# Designing a nanobody against SarZ

The target is the bacterial HTH-type transcriptional regulator SarZ.

Target sequence: MCFALYAASNTLTRTYRSLLEPLDLTYPQFVVMMALWEQDSVCITHLATCTKLGLPTMTPLLKRLEDKKLLKREASPADDRQKLIVLTTEGKALAVQGEAVTKEAFRQTGFQQSEAMQLLDLCHQMLKRMETDESL

Starting nanobody, numbered sequentially along the chain: QVQLVESGGGLVQAGGSLRLSCAASGFPVSTTVQAWYRQAPGKEREWVAAIRLDPSNTKYADSVKGRFTISRDNAKNTVYLQMNSLKPEDTAVYYCYVLGSSIYWGQGTQVTVSA

The two are predicted to dock like this:
Amino acid sequence: MCFALYAASNTLTRTYRSLLEPLDLTYPQFVVMMALWEQDSVCITHLATCTKLGLPTMTPLLKRLEDKKLLKREASPADDRQKLIVLTTEGKALAVQGEAVTKEAFRQTGFQQSEAMQLLDLCHQMLKRMETDESL
Amino acid sequence: QVQLVESGGGLVQAGGSLRLSCAASGFPVSTTVQAWYRQAPGKEREWVAAIRLDPSNTKYADSVKGRFTISRDNAKNTVYLQMNSLKPEDTAVYYCYVLGSSIYWGQGTQVTVSA
């Protein structure tokens, strides 16, 4: 049970690392970018929730992405004390390449679409059952 | 519709130079990330260099830093790899790689560096 998930996760991470080399992105950085491509201009706590990364991890990760000119931290129009994480033009443009990476990583698994959807559902069910809140 | 045509490979003596070209058609290279990979006999394909949407944003594998330079000419829709101070260890088939809406690979060009 646990070893199979561990081995699958590690193998997929290595696949992403290889595919992400030309983009100069680590896998956690790519996960954050994927969340922003889905919903731009969000606060750090939203990103932490979506990515399952803790705030202490998120802060230096965002600084790295900002140094790479892929995002900026801007004051919220609704609340000057709140910072929003906003994609740059270059960061938005990489969404196309991000989709291609995800498709290739999926192709390398050898899964059919239906198999991938079943796995996704089982993973979501497991996470929901192991968490104490209803953040799914 | 998408086509990548590599050229510039060949046989060269150690210490020499080669310039690889990858002419792209079907999309503008300015909207994509490009890279060069290589595969030596009996080894896995490895990443060599990348150039991103901003062409000043380049990165190199440690084994080629200071010797290889990746560049792009948007007007000619072509990506280059200038390879200087070549070593026998650089002998491989070199592949052009484009990361656009999909991943595209060239057919490969042989580079052979003799001692």

Every structure and every verdict on binding you will meet here comes from computation, not from experiment.

## Round 1: Position 34

We begin in the binder's CDR1, with Q to N at position 34, and the mutation is computed to be strongly favorable. The starting nanobody has no reliable placement on SarZ, and this one does. Yet N34 makes no lasting contact with the target, so the shorter amide may act indirectly, perhaps by settling the neighboring loops. This becomes our working design.

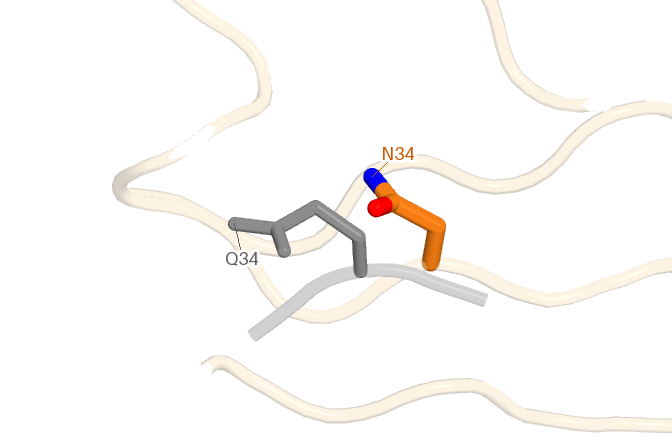
Q to N at position 34, with no target residue near enough to draw; close-ups show old side chains in gray, new ones in orange and target residues in blue. These views use one predicted model apiece and draw its polar contacts as dashes; some don't hold up in repeat predictions, and the text doesn't count them.

## Round 2: Positions 31 and 102

Next we pair T to N at position 31, in CDR1, with S to G at position 102, in CDR3. The result is computed to be strongly unfavorable, and we drop it. T31 and S102 only graze the target's Q97 and A100, respectively, yet the variant has no dependable pose. Such light contacts don't explain the loss, though glycine might loosen CDR3.

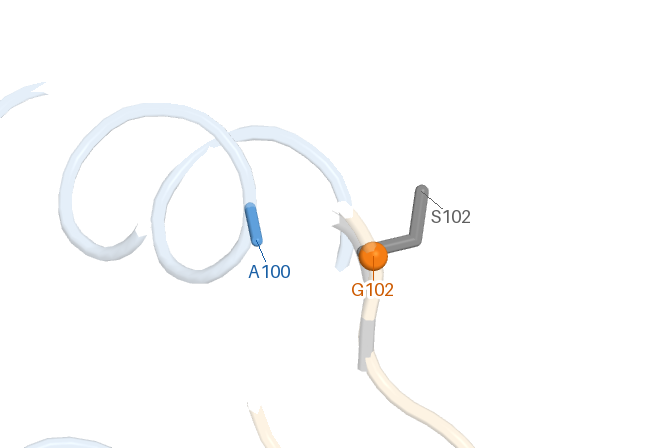
S to G at position 102, beside target A100.

## Round 3: Positions 99 and 100

Within CDR3, we try L to V at position 99 and G to Y at position 100. The pair is computed to be neutral, so the working design stands. L99 rests against the target's L23, Q97 and V101, while the shorter valine reaches only Q97. Tyrosine, for all its bulk, skims target V96, Q97 and A100 just as glycine does.

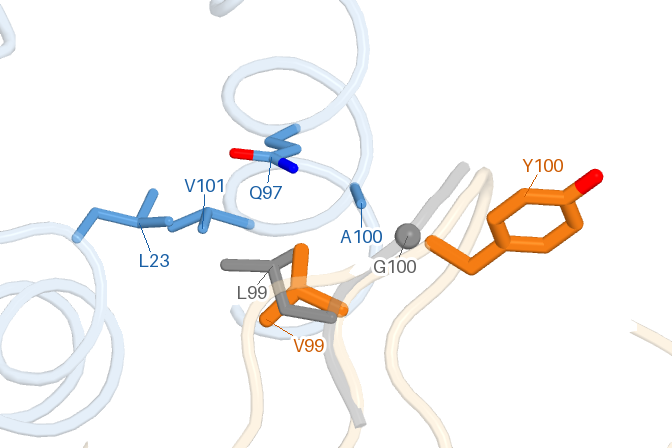
L to V at position 99 and G to Y at position 100, with target L23, Q97, A100 and V101.

## Round 4: Positions 52 and 100

Now take R to G at position 52, in CDR2, with G to P at position 100. Together they are computed to be highly unfavorable, and neither stays. R52 had been brushing target P22, L23 and D24; now the nanobody cannot be placed with confidence. Glycine frees a backbone and proline restricts one, so either could disturb its loop.

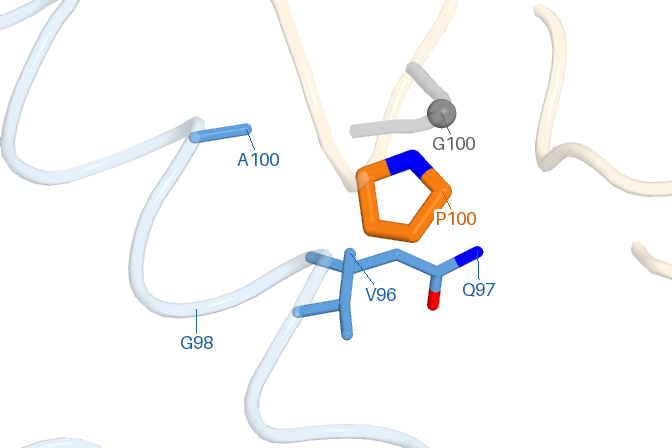
G to P at position 100, laid onto the earlier design's pose, with target V96, Q97, G98 and A100.

## Round 5: Positions 59 and 102

Here we combine K to H at position 59, in CDR2, with S to Y at position 102. This is computed to be favorable, and both mutations enter the working design.

K59 forms salt bridges with the target's E21 and D24. Histidine instead hydrogen-bonds to their backbone and lies against P22 and D24. Y102, like the serine, only grazes target A100.

Notice that the wider interface shifts too. The binder's T31 gains a backbone hydrogen bond to target Q97, V33 settles against that same glutamine, and R52 bonds to the backbone of target K68. Meanwhile, binder Y37, E44 and W47 lose their links to target S18, R14 and P22, respectively. A close-fitting ring may suit this spot better than a long charged chain, but we have changed two things at once.

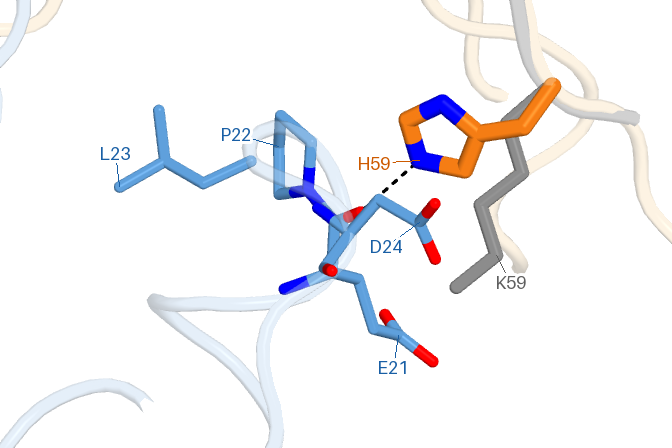
K to H at position 59, with the old binder laid onto the new pose, near target E21, P22, L23 and D24.

## Round 6: Positions 97 and 101

What about Y to E at position 97 and S to D at position 101, both in CDR3? They are computed to be unfavorable, and we leave them behind. The binder's Y97 sits against target P22, which glutamate hardly reaches. D101 keeps serine's faint contacts with target V96 and A100 and adds one with K103. Aromatic rings pair well with proline, so losing the tyrosine is a plausible cost, even though binder L99 now meets P22.

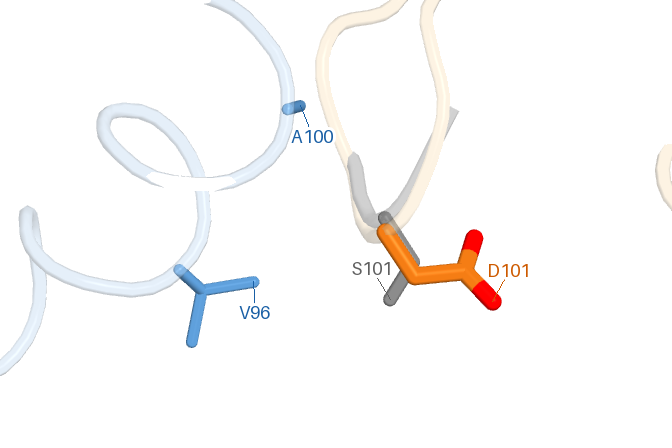
S to D at position 101, with target V96 and A100.

## Round 7: Positions 31 and 33

Back in CDR1, T to V at position 31 plus V to R at position 33 is computed to be very unfavorable, and is discarded. Position 31 loses its backbone hydrogen bond to target Q97. Arginine keeps valine's contact with target P22 and L23, and adds hydrogen bonds to Q97 and the P22 backbone. But the binder's A35 and Y37 come away from P22, and R52 trades the backbone of target K68 for that of E21. The long side chain may be pushing the interface out of register.

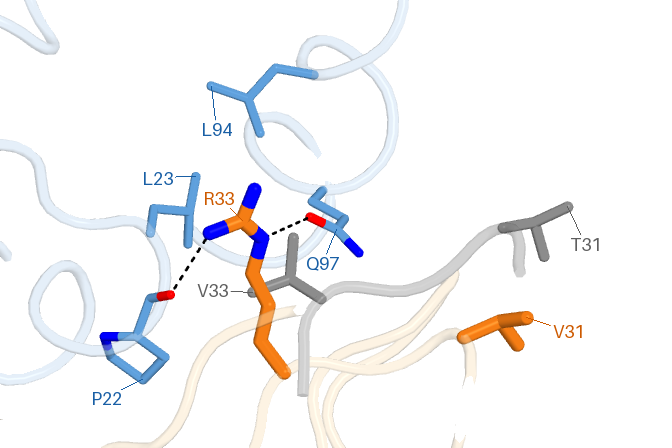
V to R at position 33 and T to V at position 31, with target P22, L23, L94 and Q97.

## Round 8: Position 54

A single CDR2 mutation, D to N at position 54, is computed to be unfavorable, so we keep the aspartate. That may surprise you, because D54 lies near the target's E90, and like charges repel. Asparagine removes the charge and lightly touches E90, while binder L99 gains contact with target V101. The contacts don't account for this outcome.

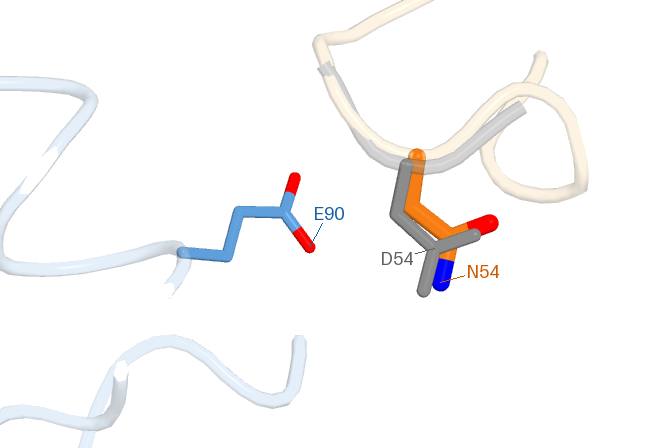
D to N at position 54, beside target E90.

## Round 9: Positions 33 and 54

We turn to V to L at position 33 with D to H at position 54. The combination is computed to be strongly unfavorable, and we reject it. V33 had nestled among target P22, L23 and Q97, with D54 near E90; now no credible pose emerges. Leucine may crowd a space that fits valine, although replacing D54 can be costly by itself.

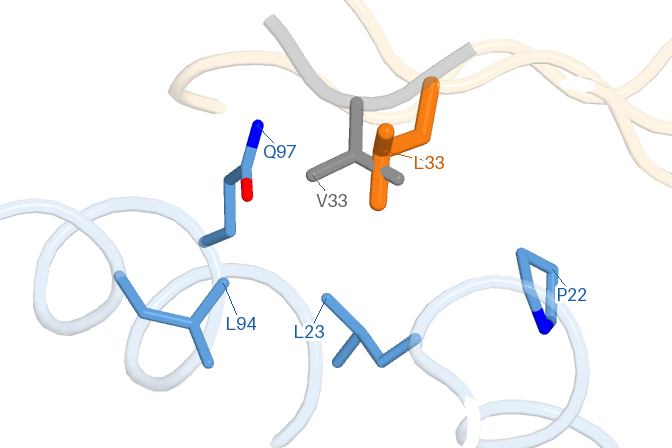
V to L at position 33, with target P22, L23, L94 and Q97.

## Round 10: Position 31

With T to D at position 31, the effect is computed to be neutral, and threonine stays. The backbone hydrogen bond to target Q97 survives, and binder L99 picks up target V101. A backbone bond needs no particular side chain, which may explain the tolerance, though the earlier valine variant did lose it.

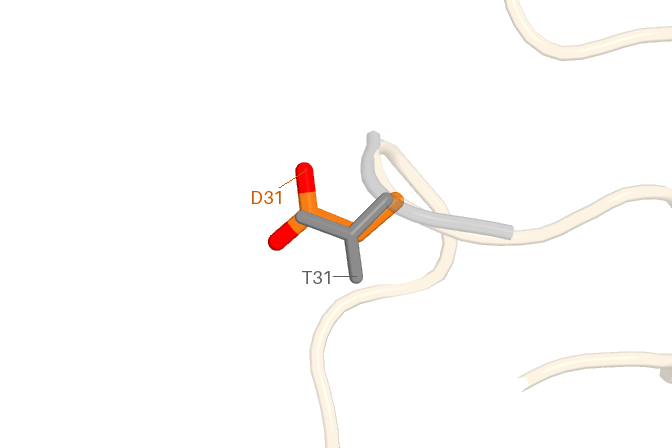
T to D at position 31, with no target residue close enough to draw.

## Round 11: Position 99

L to K at position 99 is computed to be severely unfavorable, so leucine remains. L99 leans on target L23 and Q97 and makes a backbone hydrogen bond to the latter. With lysine, there is no trustworthy pose. The likely problem is burying a charge against a largely nonpolar patch, where valine was tolerated.

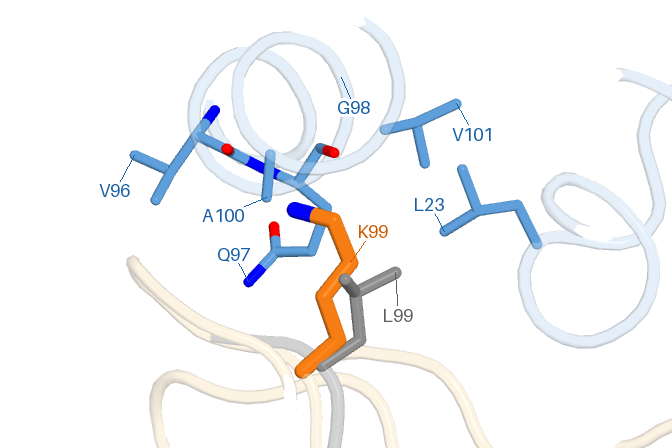
L to K at position 99, laid onto the earlier design's pose, with target L23, V96, Q97, A100 and V101.

## Round 12: Positions 54 and 59

Consider D to S at position 54 and H to K at position 59. Computed to be unfavorable, this pair is set aside. Serine makes no steady target contact, and lysine regains its salt bridges to target E21 and D24. Much of round 5's shift reverses: binder Y37 and W47 return to target S18 and P22, while T31 loses its bond to Q97 and V33 leaves L23 and Q97. The salt bridges apparently don't repay those losses.

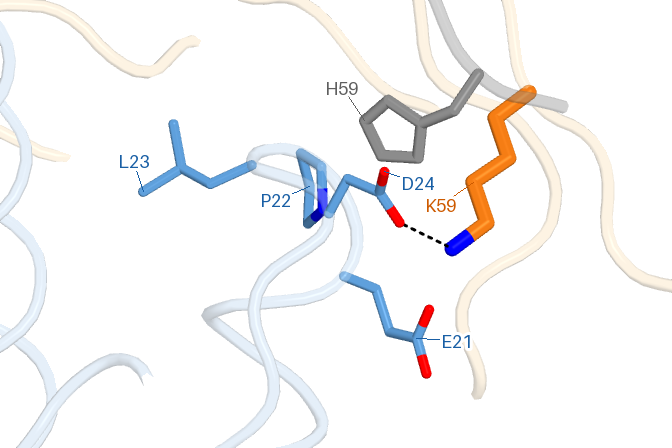
H to K at position 59, with target E21, P22, L23 and D24.

## Round 13: Positions 52 and 59

This time R to L at position 52 accompanies H to K at position 59. The outcome is computed to be unfavorable, and the working design holds. R52 lies along target L23 and L70, bonds to the K68 backbone and forms a salt bridge with E90; leucine retains only L23. Lysine pairs with target D24 but gives up histidine's backbone bonds and its contact with P22. Binder N57 also loses a hydrogen bond to E90. Either mutation could be responsible.

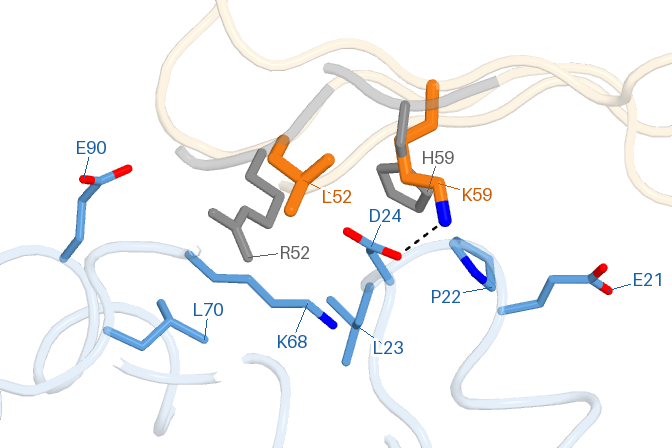
R to L at position 52 and H to K at position 59, with target E21, P22, L23, D24, K68, L70 and E90.

## Round 14: Positions 52 and 102

We then try R to N at position 52 and Y to D at position 102. These are computed to be favorable, and both join the working design. Asparagine gives up arginine's network and merely brushes target L23 and L94. Binder N57 again loses its bond to target E90, while L99 gains V101. D102 grazes target A100 and now K103, whose opposite charge might help. The contacts don't really explain the gain, but arginine's salt bridge appears dispensable.

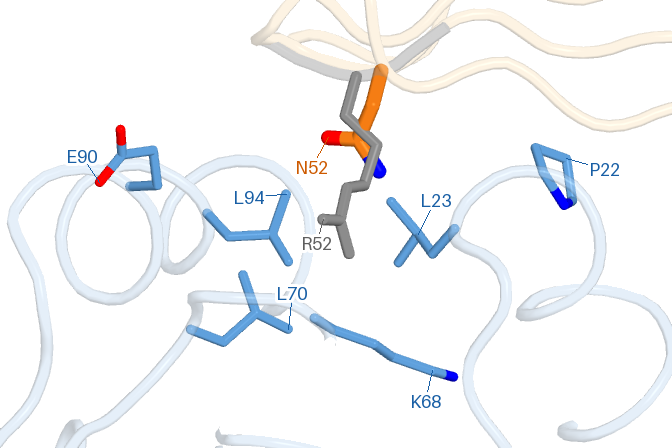
R to N at position 52, with target P22, L23, K68, L70, E90 and L94.

## Round 15: Position 99

L to M at position 99 is computed to make no real difference, so we stay with leucine. Methionine preserves the contacts with target L23, Q97 and V101, keeps the backbone bond to Q97, and also reaches A100. Nonpolar character seems to matter more here than exact shape.

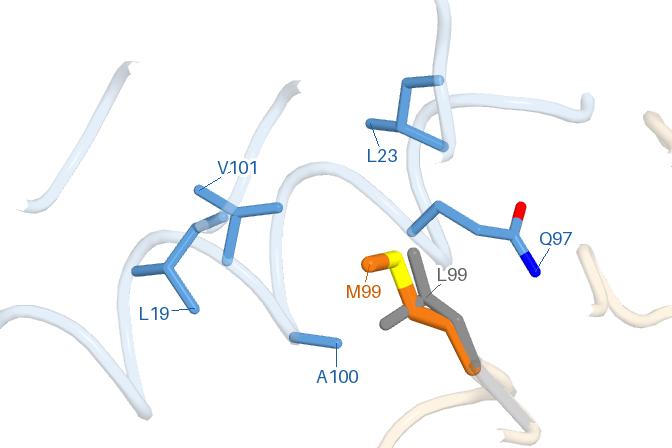
L to M at position 99, with target L19, L23, Q97, A100 and V101.

## Round 16: Position 97

For Y to H at position 97, the effect is computed to be strongly unfavorable, and tyrosine is retained. The binder's Y97 rests against target P22; with histidine, no convincing pose remains. A smaller, more polar ring may cover the proline too poorly. The contacts don't tell us why the glutamate variant of round 6 suffered less.

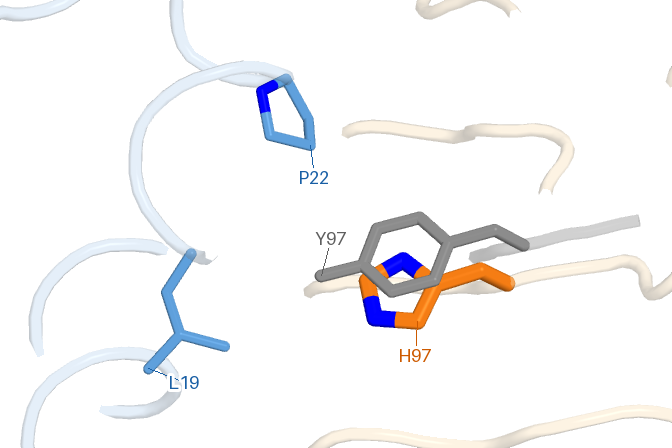
Y to H at position 97, with target L19 and P22.

## Round 17: Positions 52 and 59

Now N to L at position 52 comes with H to K at position 59. The pair is computed to be unfavorable, and is not kept. Leucine makes firmer contact with target L23 than asparagine does, and lysine forms a salt bridge with D24. Lost are histidine's bond to the target's E21 backbone and its contact with P22. Every return to lysine has fared worse, which points toward histidine, though another mutation always came along.

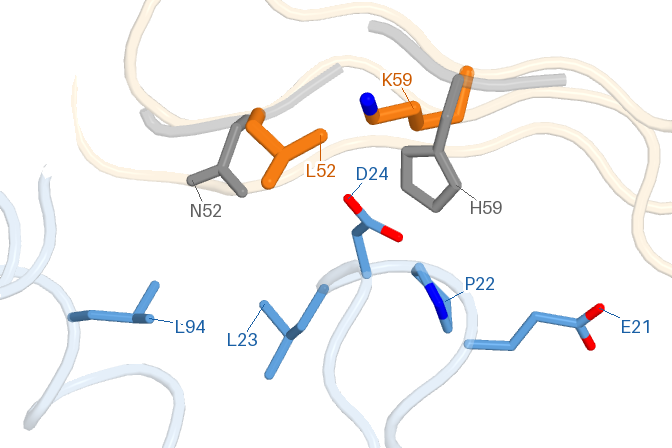
H to K at position 59 and N to L at position 52, with target E21, P22, L23, D24 and L94.

## What SarZ asks of a binder

The best design is the one from round 14, carrying N34, N52, H59 and D102. Relative to the start, it is computed to be strongly favorable, with a confidently predicted interface.

Its sequence: QVQLVESGGGLVQAGGSLRLSCAASGFPVSTTVNAWYRQAPGKEREWVAAINLDPSNTHYADSVKGRFTISRDNAKNTVYLQMNSLKPEDTAVYYCYVLGSDIYWGQGTQVTVSA

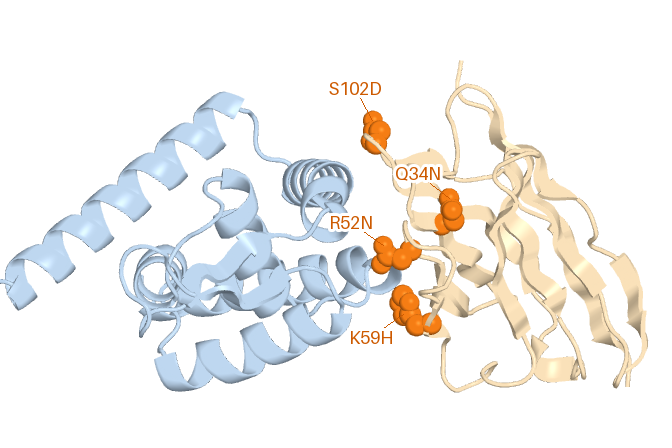
The whole final complex, with the target in pale blue, the binder in pale orange and side chains that differ from the start as orange spheres.

The predictions favor a binder that wraps the target's P22, using V33, A35, Y37, A50, H59 and Y97, with W47 against neighboring E21. They favor a large aromatic at binder position 97 and, more tentatively, compact valine at 33 and histidine at 59, where it bonds to the E21 backbone.

On the adjoining target helix, Q97 makes backbone hydrogen bonds with binder T31 and L99. Position 99 suits a nonpolar side chain, leucine or methionine, spanning target L23 and V101. Binder L53 covers target A93 and L94, and I103 meets E104. The predictions also favor N34 and D54, for reasons the contacts don't reveal, and N52 with D102 as a pair.

They argue against lysine at binder position 99, against polar replacements for Y97 and, less certainly, against enlarging V33. Be wary of counting on salt bridges, too: both improvements after round 1 give them up.